# Fitting an antibody to a GIY-YIG domain

A tyrosine on a helix sat at the centre of the binding site on this GIY-YIG domain-containing protein, with hydrophobic and charged side chains around it. The binder was an antibody Fv, and each mutant was compared with the baseline, the best design up to that point. All structures and binding changes were computed, not measured.

Target: MKQAYIYILFNKPNGTLYVGVTSNLIKRIYEHKNKVADGFTKKYGVDKLGYYEIFDDIENAILRDKQLKGGSRAKKLELIINSNPNWRDLYEDLV

Starting Fv: VH: EVTLKESGPALVKPTQTLTLTCTFSGFSLTERYNGVGWIRQPPGKALEWLANINSEDKKYYNPSLKNRLTISKDTSKNQVVLTMTNMDPVDTATYYCARNELAVFDVWGQGTMVTVSS VL: DIQMTQSPSSLSASVGDRVTITCLASEDILLLLAWYQQKPGKAPKLLIYAADYLQSGVPSRFSGSGSGTDYTLTISSLQPEDFATYYCQQFLSKLLTFGGGTKVEIK

Numbering runs sequentially along each chain and follows no antibody scheme. In the starting model, target Tyr30 was surrounded by VH Leu102 and by VL Tyr49, Ala50 and Phe91.

## The VL loops

VL Tyr53Asn/Leu92Met, in CDR-L2 and CDR-L3, was predicted to destabilize the complex. VL Tyr53 had lain against target Lys27, Glu31 and Val36 and hydrogen-bonded to Glu31, while VL Leu92 only grazed target Leu94 and Val95. Losing the ring was a plausible cause, but the mutations were not separated and the mutant could not be placed reliably.

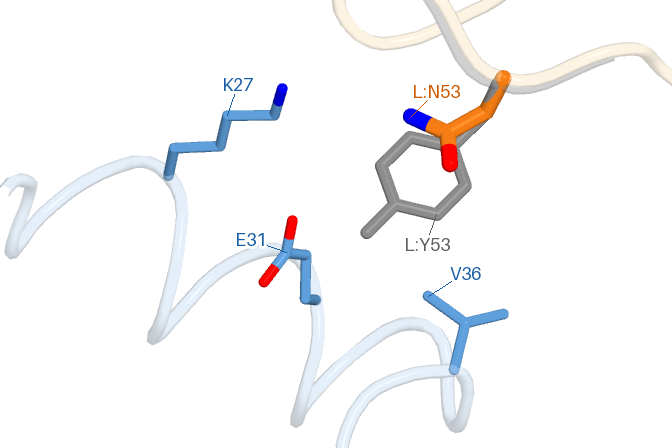
VL Tyr53Asn overlaid on the baseline pose, with the old side chain gray, the new one orange, and target Lys27, Glu31 and Val36 blue. These views use one predicted model apiece and draw its polar contacts as dashes; a bond that most other predictions lack is treated as absent in the text.

VL Leu32Phe, in CDR-L1, was expected to reduce affinity. The leucine had nestled against target Ile26 and Tyr30. A rigid, larger ring may not have fitted there, though the mutant gave no dependable structure to check.

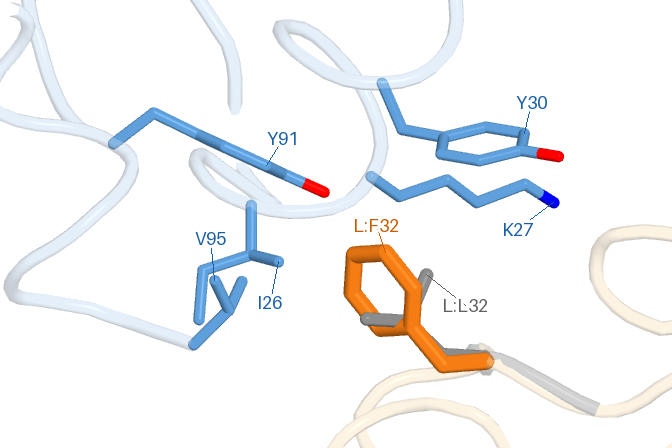
VL Leu32Phe overlaid on the baseline pose near target Ile26, Lys27 and Tyr30.

In CDR-L3, VL Phe91Tyr/Lys94Glu was predicted to be deleterious. VL Phe91 had touched target Tyr30, and VL Lys94 had formed a salt bridge with target Glu92. The charge reversal could have turned attraction into repulsion, but the new geometry was uncertain and the added hydroxyl might also have mattered.

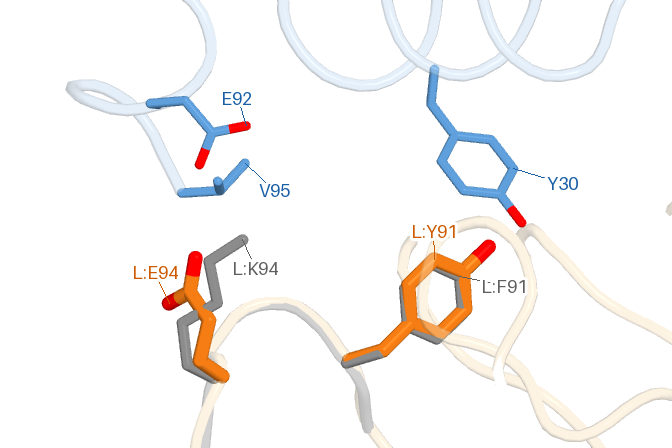
VL Phe91Tyr/Lys94Glu overlaid on the baseline pose beside target Tyr30, Glu92 and Val95.

## CDR-H1 and CDR-L1

VH Asn34Leu/VL Leu31Gly was expected to enhance affinity greatly, and it became the baseline. VH position 34 made no lasting target contact before or after. VL Leu31 had leaned on target Lys27, which the glycine only brushed. However, VL Leu32 now reached that lysine, and VL Leu92 settled against target Ile26. Glycine's small size and flexible backbone may have let these neighbours move in, although neither mutation could be credited alone.

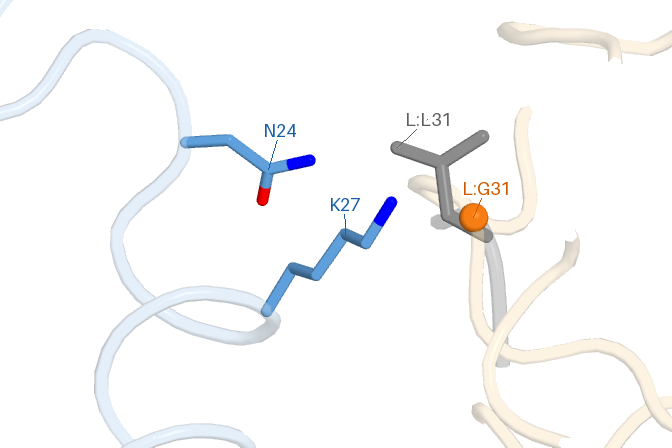
VL Leu31Gly with target Asn24 and Lys27.

VH Tyr33Arg was expected to hurt. The CDR-H1 tyrosine had hydrogen-bonded to target Lys33 and Asp47 while resting on the lysine. Arginine lost those contacts and put a positive charge near target Lys35. A new contact between VL Tyr49 and target Asn34 apparently did not compensate.

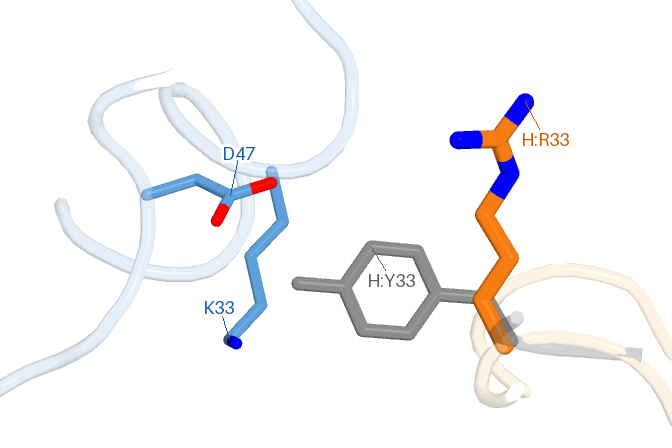
VH Tyr33Arg with target Lys33 and Asp47.

Next door, VH Arg32Tyr was predicted to destabilize the complex. The arginine had formed a salt bridge with target Asp47, despite lying near target Lys33 and Lys48. Tyrosine simply lay against Lys48. The salt bridge seemed to be worth more than the new packing and the relief from like charges.

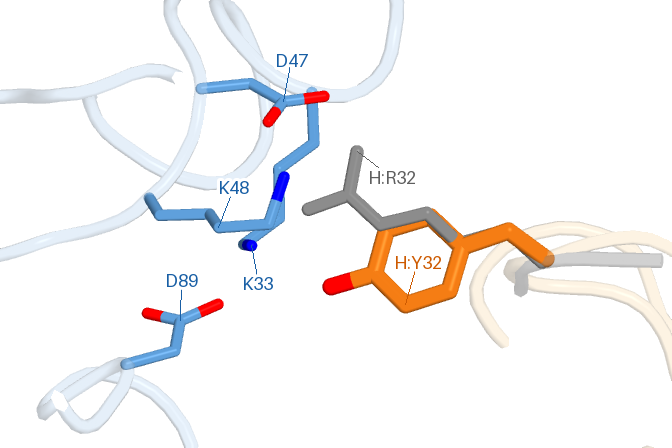
VH Arg32Tyr with target Lys33, Asp47, Lys48 and Asp89.

VL Leu30His, in CDR-L1, was predicted to be beneficial and was carried forward. Both residues touched target Ile26 and made a backbone hydrogen bond with target Asn24. Elsewhere, VL Leu32 lost its contact with target Tyr30, so the contacts did not explain the gain.

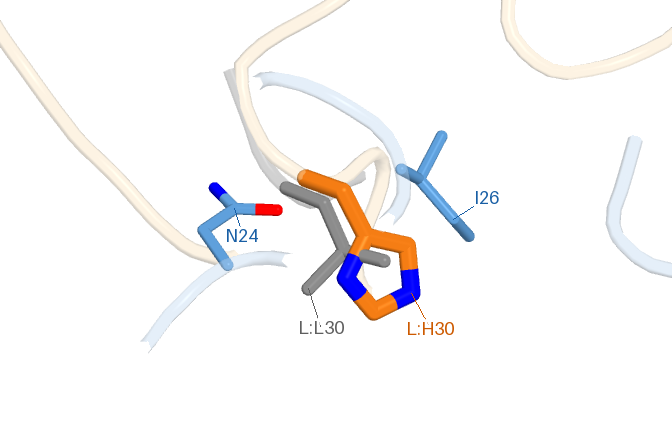
VL Leu30His with target Asn24 and Ile26.

## Around target Tyr30

VH Leu102His/VL Leu32Phe was expected to reduce affinity sharply. VH Leu102, in CDR-H3, had covered target Tyr30, Lys33 and Asn34. The histidine stayed on Tyr30 but traded the others for packing and a hydrogen bond with target Tyr91, while VL Phe32 kept target Ile26 and exchanged Lys27 for Leu94.

The whole Fv shifted. VH Arg32 and Tyr33 gave up their bonds to target Asp47 for target Glu92 and Asp89, respectively, and VL His30 lost its bond to target Asn24. The new contacts appeared to be poor substitutes for the old arrangement.

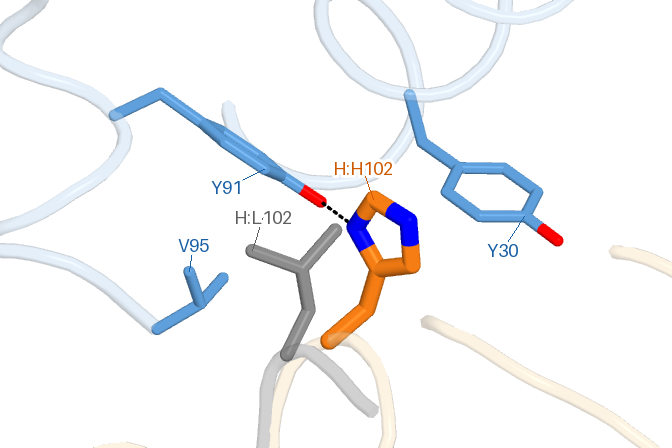
VH Leu102His near target Tyr30, Tyr91 and Val95, with the baseline binder overlaid on the mutant's pose.

VH Leu102Gly was predicted to be deleterious. Glycine offered only a backbone hydrogen bond with target Tyr30, with none of leucine's packing against Tyr30, Lys33 and Asn34. This suggested that the hydrophobic side chain itself was doing useful work.

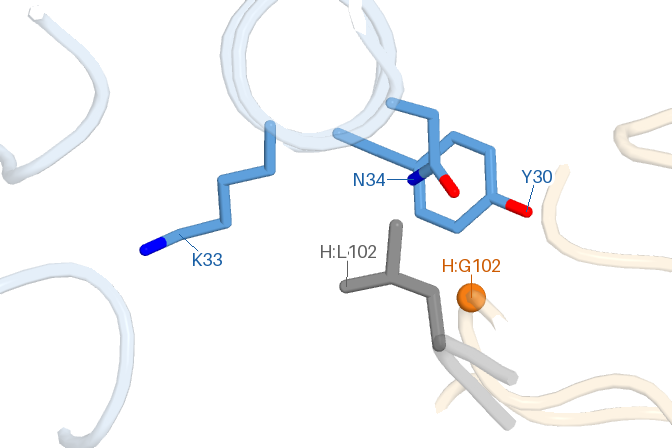
VH Leu102Gly with target Tyr30, Lys33 and Asn34.

VL Leu32Trp was predicted to destabilize the complex severely. The baseline leucine fitted against target Ile26 and Lys27, but no trustworthy placement emerged for the mutant. Together with the phenylalanine result, this pointed to a space too tight for aromatic rings.

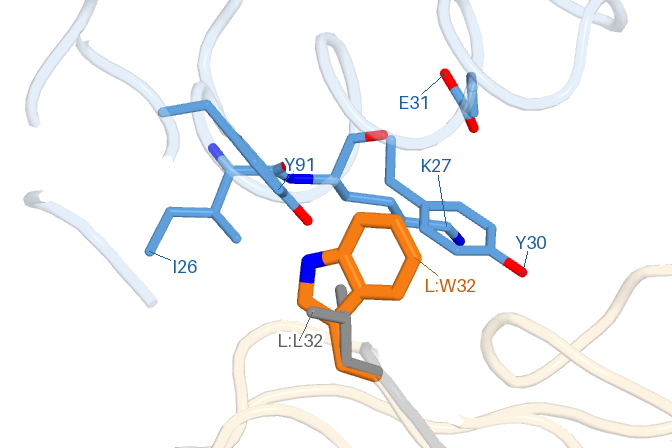
VL Leu32Trp overlaid on the baseline pose near target Ile26, Lys27 and Tyr30.

## The polar rim

VH Tyr33Phe was predicted to be neutral, and the baseline kept its tyrosine. Phenylalanine still rested on target Lys33, but lost the hydrogen bond to it and all contact with target Asp47. Given the arginine result, the ring probably mattered more than the hydroxyl. A lysine's long hydrocarbon stem makes a good surface for an aromatic ring.

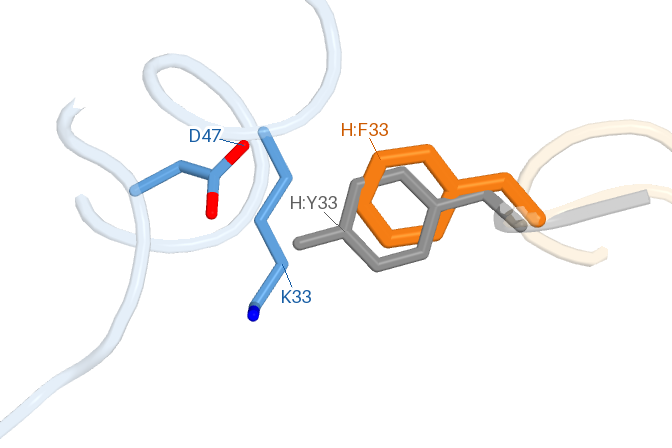
VH Tyr33Phe with target Lys33 and Asp47.

VL His30Asp was expected to hurt. Aspartate still touched target Ile26, but the backbone hydrogen bond with target Asn24 disappeared. That loss, or the cost of holding a carboxylate against a hydrophobic side chain, could have been responsible.

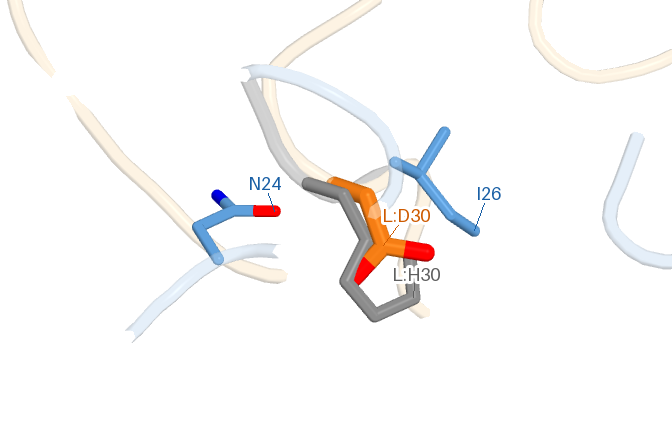
VL His30Asp with target Asn24 and Ile26.

In CDR-L2, VL Tyr53Val was expected to reduce affinity. Tyrosine had hydrogen-bonded to target Glu31 and lain against Glu31 and Val36, whereas valine made no persistent contact. VL Ala50 also lost a backbone hydrogen bond with target Lys27, and VL Asp52 came near the like-charged Glu31, though VL Tyr49 picked up target Asn34. Valine, like asparagine earlier, was probably too short to do the tyrosine's job.

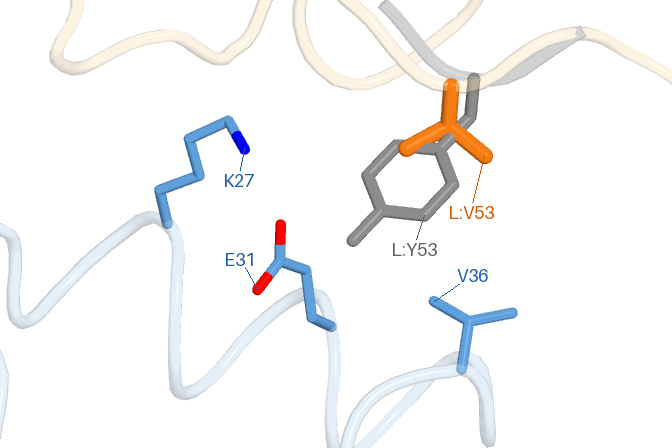
VL Tyr53Val with target Lys27, Glu31 and Val36.

## The edges of CDR-H3 and CDR-L2

VH Glu101Lys was predicted to stabilize the complex and joined the baseline. The CDR-H3 glutamate had made no lasting target contact, and lysine only skimmed target Tyr30 and Asn34. Such faint contacts did not account for the gain, though a longer-range charge effect was possible.

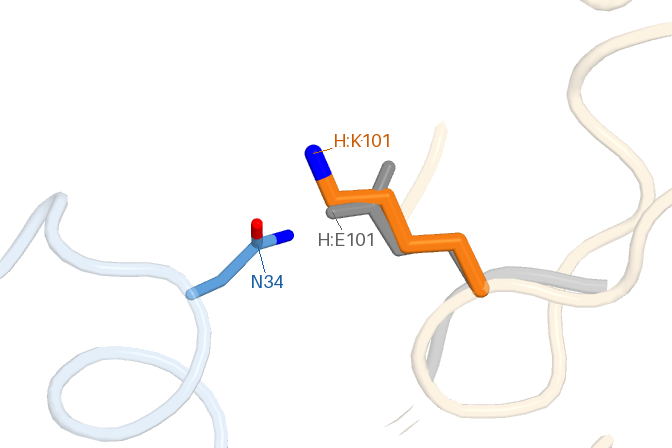
VH Glu101Lys with target Asn34.

VL Gln55Glu, in CDR-L2, was expected to leave affinity about the same and was not kept. Neither residue engaged the target consistently, so the added charge presumably had little to act on.

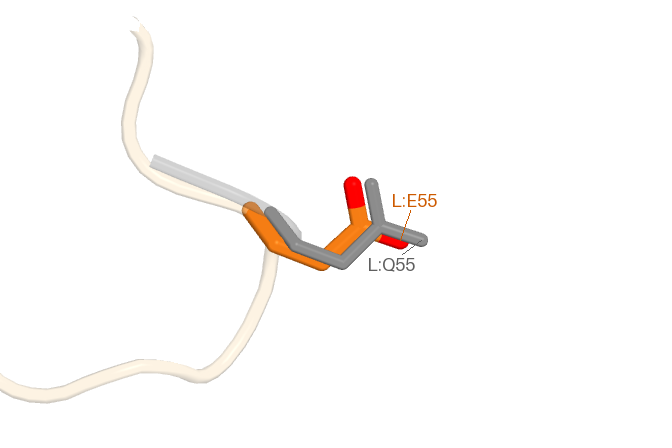
VL Gln55Glu, with no target residue near enough to draw.

## The whole interface

The best design carried VH Asn34Leu/Glu101Lys and VL Leu30His/Leu31Gly. Its interface was modelled with confidence, and it was predicted to bind far better than the start.

Final Fv: VH: EVTLKESGPALVKPTQTLTLTCTFSGFSLTERYLGVGWIRQPPGKALEWLANINSEDKKYYNPSLKNRLTISKDTSKNQVVLTMTNMDPVDTATYYCARNKLAVFDVWGQGTMVTVSS VL: DIQMTQSPSSLSASVGDRVTITCLASEDIHGLLAWYQQKPGKAPKLLIYAADYLQSGVPSRFSGSGSGTDYTLTISSLQPEDFATYYCQQFLSKLLTFGGGTKVEIK

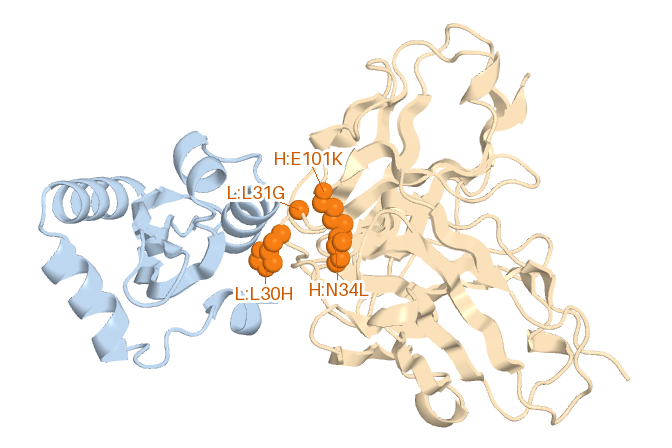
The final complex, with the target pale blue, the binder pale orange and side chains that differ from the start as orange spheres.

At the centre, the predictions favored leucine at VH 102, against target Tyr30, and at VL 32, against target Ile26 and Lys27. Around these they favored an aromatic ring at VH 33, tyrosine at VL 53 to reach target Glu31, arginine at VH 32 to pair with target Asp47, histidine at VL 30 and lysine at VH 101. Two preferences were seen only as pairs: VL Gly31 with VH Leu34, and keeping VL Phe91 with Lys94.

The predictions argued against aromatic bulk at VL 32, stripping the side chain from VH 102, shortening VL 53, and placing arginine at VH 33 or aspartate at VL 30. Overall, they favored a snug hydrophobic fit around target Tyr30 and Ile26, with the surrounding salt bridges left intact.